# Antibody Fv mutants against hydrogenase maturation factor HypA

Target, HypA: MHELSLIEALIEELDNQSKSNEWGKILKVNLKVGAMRQVIPEVMVFAFQVATEGTFLDGAKLELDVVPIRWKCRTCGKEWSEEKATTGLCEECGSVDVELLNGMELEIESLEVEDINVTEN

Starting Fv, with heavy chain (HC) and light chain (LC) each numbered sequentially: VH: EVQLVESGGGLVQPGGSLRLSCAASGFTFSSDSMNWVRQAPGKGLEWVSWISVSGSTIYYADSVKGRFTISRDNAKNSLSLQMNSLRDEDTAVYYCARFVFSRLSGGEGVWGQGTTVTVSS VL: DIQMTQSPSSVSASVGDRVTITCRASQGIDYALAWYQQKPGKAPKFLIYAASKLQSGVPSRFSGSGSGTDFTLTISSLQPEDFATYYCLQLYQIPFTFGGGTKVEIK

Co-folded model of the target and the binder:
Amino acid sequence: MHELSLIEALIEELDNQSKSNEWGKILKVNLKVGAMRQVIPEVMVFAFQVATEGTFLDGAKLELDVVPIRWKCRTCGKEWSEEKATTGLCEECGSVDVELLNGMELEIESLEVEDINVTEN
Amino acid sequence: EVQLVESGGGLVQPGGSLRLSCAASGFTFSSDSMNWVRQAPGKGLEWVSWISVSGSTIYYADSVKGRFTISRDNAKNSLSLQMNSLRDEDTAVYYCARFVFSRLSGGEGVWGQGTTVTVSS
Amino acid sequence: DIQMTQSPSSVSASVGDRVTITCRASQGIDYALAWYQQKPGKAPKFLIYAASKLQSGVPSRFSGSGSGTDFTLTISSLQPEDFATYYCLQLYQIPFTFGGGTKVEIK
């Protein structure tokens, strides 16, 4: 997935949730993004800024929480974490039979909305 | 009709200063980020600077950083470029431009007609 | 910086011909690509934004396709007013960068 497509999906989700919950203005979006998605944080933040200016999200800030990649070897059971995608080989036994435990997240972690009577989930 | 009209170009000696203006009409100037782009004689285009809708976020090309200052006055629908410490290589036609960054955008890309800056002894 | 490589540098074509111009980015840029036309002594004119979206008032014979690194501008049936130079522009990452251009000339 690419940064622009991810931002489009985020904006669509925020629009749907904002209408469903009748929120006030959204001020801040905390987004959890898995490192396996290989996004460039600066590109994500810039894309959000330019796509939201003049919309219901005008002035909202995007903050990213990048979740490290975590693997488990199905052959030997070793688990390990990485900050960047690699070839996906187990360093202990050389197996290619590995499971991704973390690293594909794309989730709204939290929102900050204007101070009105808003019901949280 | 969407229009961008640049002014303020002219002949200046190296080390001099010049202020360019861009007048916008036919669209909501305060809803769009803006760019300066230049074209040296017989050369391609070079991006110079970008300014956010509110003016709170600004970027410059490395070749002009520290010498050029972009600004906007949304009440007057105007964009400006203050150019200091001008060099021979700053000789170009300068365009203001609105770019479209997202498929979600409701606007369209626009180029101005250009204003010529000549830096010569 | 992201380098944009256009090909061909020029093409000689007749009215009615189909013309295809390509643009390659040195890294993935998603759909953040615009196409514009420029004639000598004139300001540029945008044709395509977001890789494939046609600007208002641009004839439907122009189309854009691609994503990632490889992009194409197609003129389905060349008209006399289409003889010009065509450029791509990446809008993915600052500094924004331009292709070297493709000159379309009458045969």

All structures and binding outcomes here were predicted, with no affinity measurements behind them.

## CDR-L3 at target Glu3 and Val43

LC Tyr92Phe was predicted to destabilize the complex severely compared with its parent, the starting Fv. The tyrosine had hydrogen-bonded to target Glu3 and lain against Glu3, Ile40 and Val43, whereas the mutant could not be placed reliably on HypA. Phenylalanine lacks only the hydroxyl, so the bond to Glu3 was probably an important anchor. Tyr92 was kept.

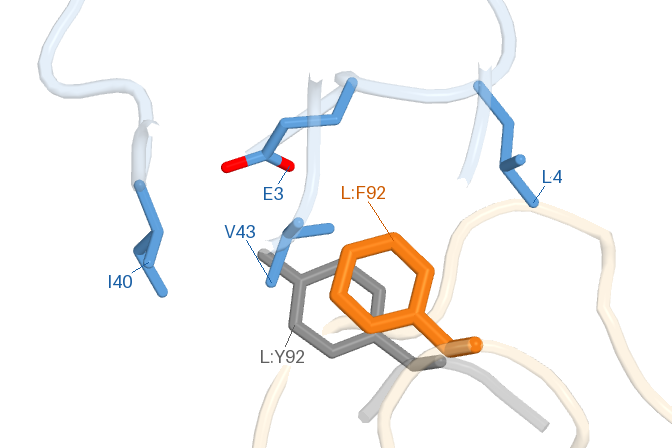
LC Tyr92Phe, with the old side chain in gray, the new one in orange, and target Glu3, Leu4, Ile40 and Val43 in blue. Here and below, any dashes link polar atoms that lie close in one sampled model; only those that persist from model to model count as bonds in the text.

Next door, LC Gln93Phe gave stronger predicted binding. Glutamine had touched only target Val43, while the phenyl ring spread across Glu42, Val43 and Phe46. LC Ile94 lost its own contact with target Phe46, but broader cover of this largely nonpolar helix face apparently outweighed that. This mutant became the parent.

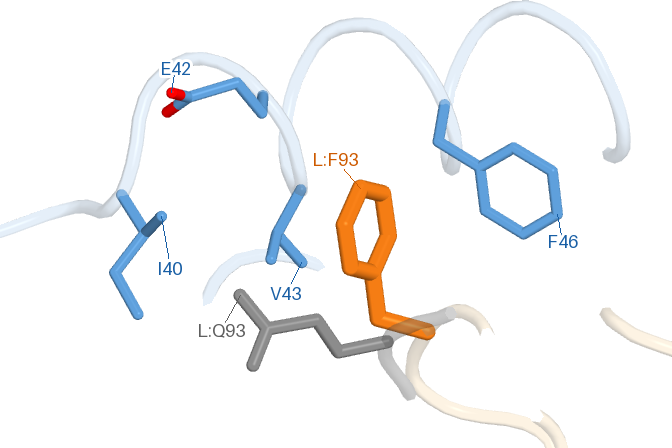
LC Gln93Phe with target Ile40, Glu42, Val43 and Phe46.

## CDR-H2 at target Phe46

With HC Tyr59Val, predicted binding was much weaker. The tyrosine had rested against target Phe46, which also met HC Trp50, HC Phe101, LC Phe93 and LC Phe96. No trustworthy model of the mutant complex emerged, but a short, branched valine probably could not reach far enough to complete this aromatic cluster. The parent was retained.

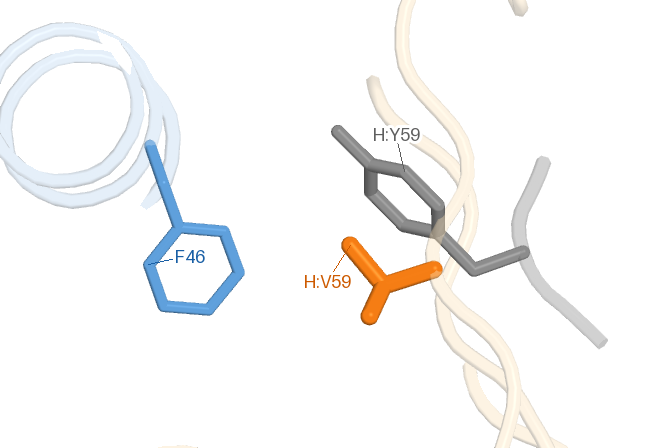
HC Tyr59Val with target Phe46.

## CDR-L1 at the target's N-terminus

LC Asp30Phe was predicted to destabilize the complex greatly and was dropped. The aspartate had sat against target His2 and Leu4 and hydrogen-bonded to the backbone of Leu4 and Ser5. A small carboxylate suits the exposed amides at the start of a helix, and a phenyl ring cannot replace those bonds. This may explain the loss, although the mutant's binding mode was uncertain.

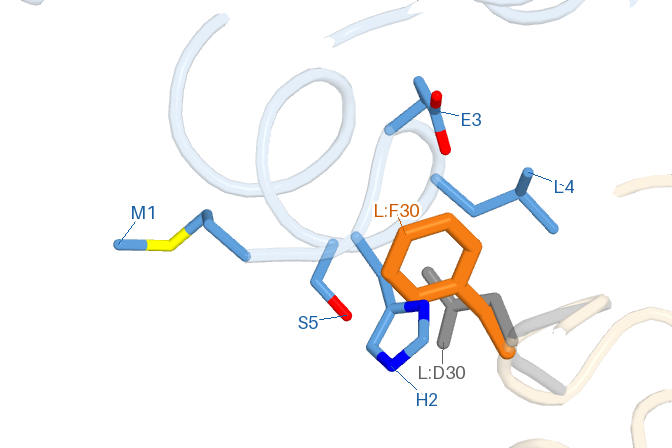
LC Asp30Phe, laid onto the parent's pose, with target Met1, His2, Glu3, Leu4 and Ser5.

## CDR-L3 at target Glu42, Val43 and Phe46

LC Phe93Leu weakened predicted binding. Leucine still met target Glu42 but lost Val43 and Phe46, suggesting that a hydrophobic side chain also needed the ring's breadth. LC Ile94 regained target Phe46 and LC Tyr92 picked up target Ile40. Meanwhile, LC Asp30 lost its bond to the target Ser5 backbone and came close to the like charge of Glu3. Phe93 stayed.

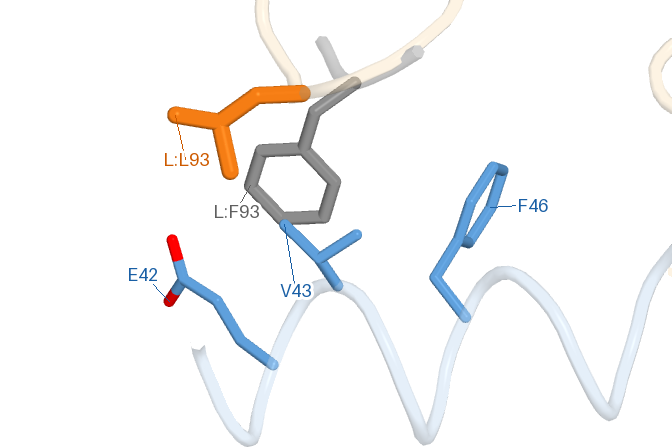
LC Phe93Leu with target Glu42, Val43 and Phe46.

LC Phe93Thr was also predicted to destabilize the complex and was set aside. The small threonine only grazed target Val43, probably leaving exposed much of the surface the ring had covered. LC Ile94 again reached target Phe46, while HC Arg103 stopped packing against target Glu8.

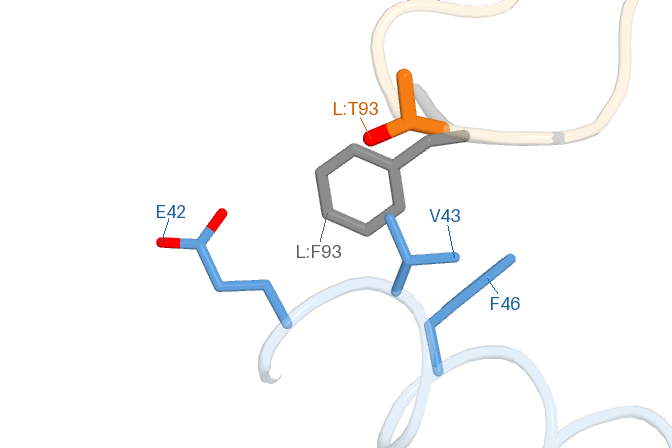
LC Phe93Thr with target Glu42, Val43 and Phe46.

For LC Phe93Asp, predicted binding was far weaker. The mutant had no dependable placement from which to read contacts. Aspartate would have removed the ring and put a negative charge beside target Glu42 and the nonpolar Val43 and Phe46, plausibly adding repulsion and a desolvation cost. The parent kept its phenylalanine.

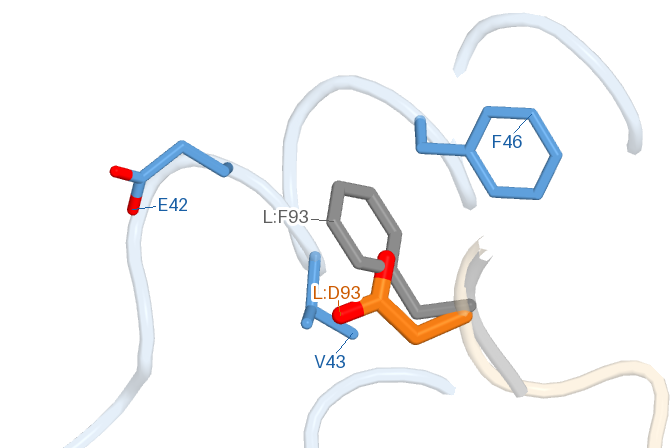
LC Phe93Asp, laid onto the parent's pose, with target Glu42, Val43 and Phe46.

## CDR-H3 at target Glu8

HC Arg103His led to weaker predicted binding and was not carried forward. Arginine had lain against target Glu8 and formed a salt bridge with it, while the mutant's position on HypA was unresolved. Histidine is shorter and mostly uncharged at neutral pH, so it probably could not sustain that pairing.

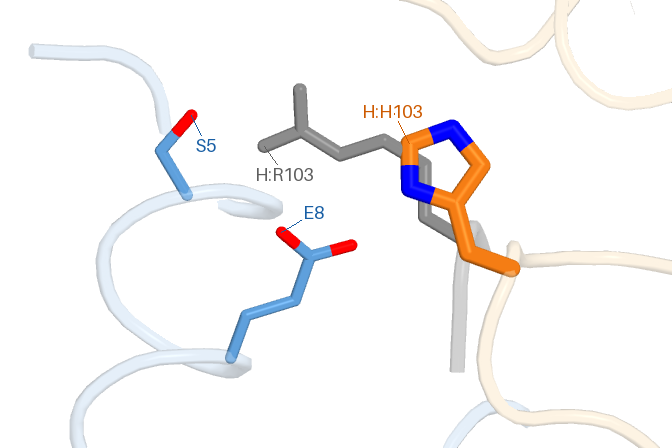
HC Arg103His with target Ser5 and Glu8.

## CDR-H2 at target Glu53

HC Val53Ser was predicted to stabilize the complex. Both residues touched target Glu53 and hydrogen-bonded to it through their backbone, so their own contacts did not explain the gain in this comparison. However, HC Ser33 in CDR-H1 added a backbone hydrogen bond to the same glutamate. A smaller, polar neighbor may have let that charged loop residue settle more comfortably. The mutant, which also carried LC Phe93, became the parent.

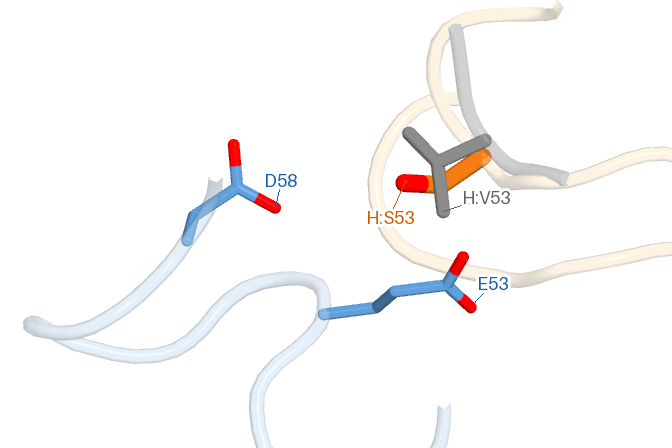
HC Val53Ser with target Glu53 and Asp58.

## CDR-L3 and CDR-H2 at target Phe46 and Gln49

LC Ile94Pro strengthened predicted binding. In the parent, the isoleucine had no consistent contact with HypA, whereas proline sat against target Phe46. Its compact ring probably fitted better beside LC Phe93, and its restricted backbone may have steadied CDR-L3. The mutation was carried into the new parent.

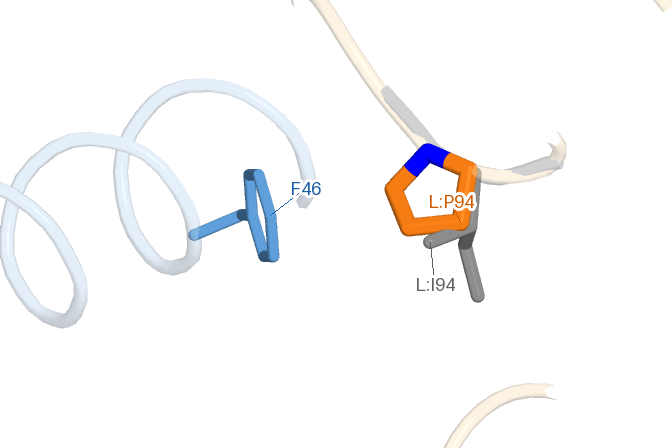
LC Ile94Pro with target Phe46.

HC Ser56Thr left predicted binding essentially unchanged. This CDR-H2 serine had only brushed target Gln49, and threonine made no lasting contact, as might be expected at the rim of an interface. Ser56 remained.

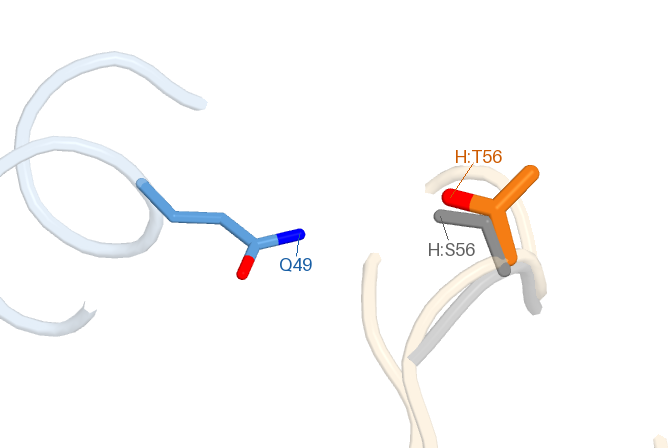
HC Ser56Thr with target Gln49.

## CDR-L1 at target Met1 to Ser5

LC Asp30Phe, repeated in the parent that now held HC Ser53 and LC Pro94, was predicted to destabilize the complex. The ring lay against target Met1 and His2, without aspartate's packing on Leu4 or its bonds to the Leu4 and Ser5 backbone.

Contacts around target Glu8 shifted too: HC Arg103 lost its salt bridge, and both it and LC Tyr31 lost their packing there. New hydrogen bonds ran from HC Ser102 and the HC Arg103 backbone to target Glu8, and from HC Ser33 to target Glu53, but they apparently did not compensate. Asp30 was retained.

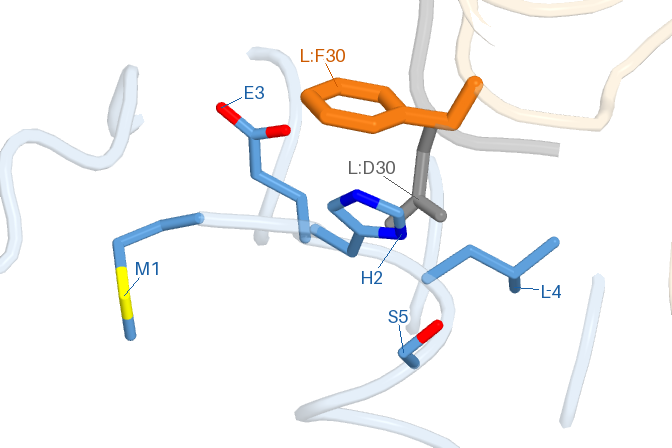
LC Asp30Phe with target Met1, His2, Glu3, Leu4 and Ser5.

## CDR-H2 and CDR-H3 at target Gln49 and Val50

HC Thr57Ser made little difference to predicted binding. Threonine had hydrogen-bonded to target Gln49, which serine scarcely reached. That CDR-H2 bond therefore seemed to contribute little, perhaps because water could replace it. The parent was left as it was.

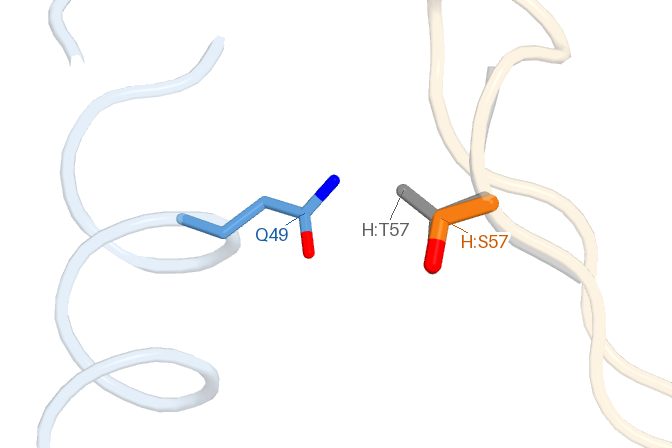
HC Thr57Ser with target Gln49.

HC Phe101Tyr was predicted neither to stabilize nor to destabilize the complex appreciably. The CDR-H3 phenylalanine had contacted target Phe46 and Val50, and tyrosine kept only Val50, while HC Ser33 gained a hydrogen bond to target Glu53. These changes may have been minor or may have offset each other. Phe101 stayed.

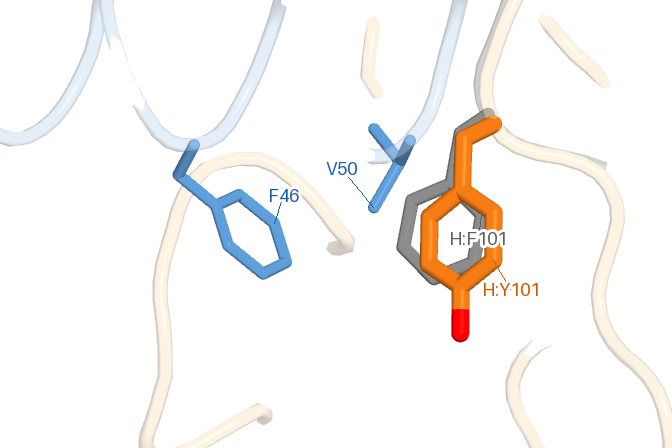
HC Phe101Tyr with target Phe46 and Val50.

## The whole interface

The best design combined LC Gln93Phe, HC Val53Ser and LC Ile94Pro, and its predicted binding was far stronger than that of the starting Fv. Its interface was modelled with confidence and also showed a side-chain hydrogen bond from HC Ser53 to target Glu53.

Final Fv: VH: EVQLVESGGGLVQPGGSLRLSCAASGFTFSSDSMNWVRQAPGKGLEWVSWISSSGSTIYYADSVKGRFTISRDNAKNSLSLQMNSLRDEDTAVYYCARFVFSRLSGGEGVWGQGTTVTVSS VL: DIQMTQSPSSVSASVGDRVTITCRASQGIDYALAWYQQKPGKAPKFLIYAASKLQSGVPSRFSGSGSGTDFTLTISSLQPEDFATYYCLQLYFPPFTFGGGTKVEIK

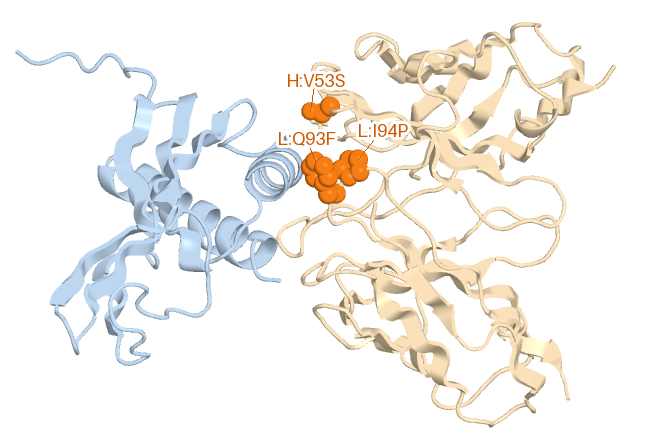
The final complex, with HypA in pale blue, the Fv in pale orange and the side chains that differ from the start as orange spheres.

The predictions favored enclosing target Phe46 in rings: HC Trp50, Tyr59 and Phe101, with LC Phe93, Pro94 and Phe96. They disfavored valine at HC 59, and at LC 93 they preferred phenylalanine to glutamine, leucine, threonine and especially aspartate.

Along the target's N-terminal helix, they favored specific polar partners: the LC Tyr92 hydroxyl for Glu3, the LC Asp30 carboxylate for the Leu4 and Ser5 backbone, and the long, positive HC Arg103 for Glu8. Phenylalanine at LC 30 or LC 92 and histidine at HC 103 were the substitutions to avoid.

Beside target Glu53, the predictions favored a small, polar serine over valine at HC 53. Conservative changes at HC 56, 57 and 101 were tolerated but brought no predicted gain.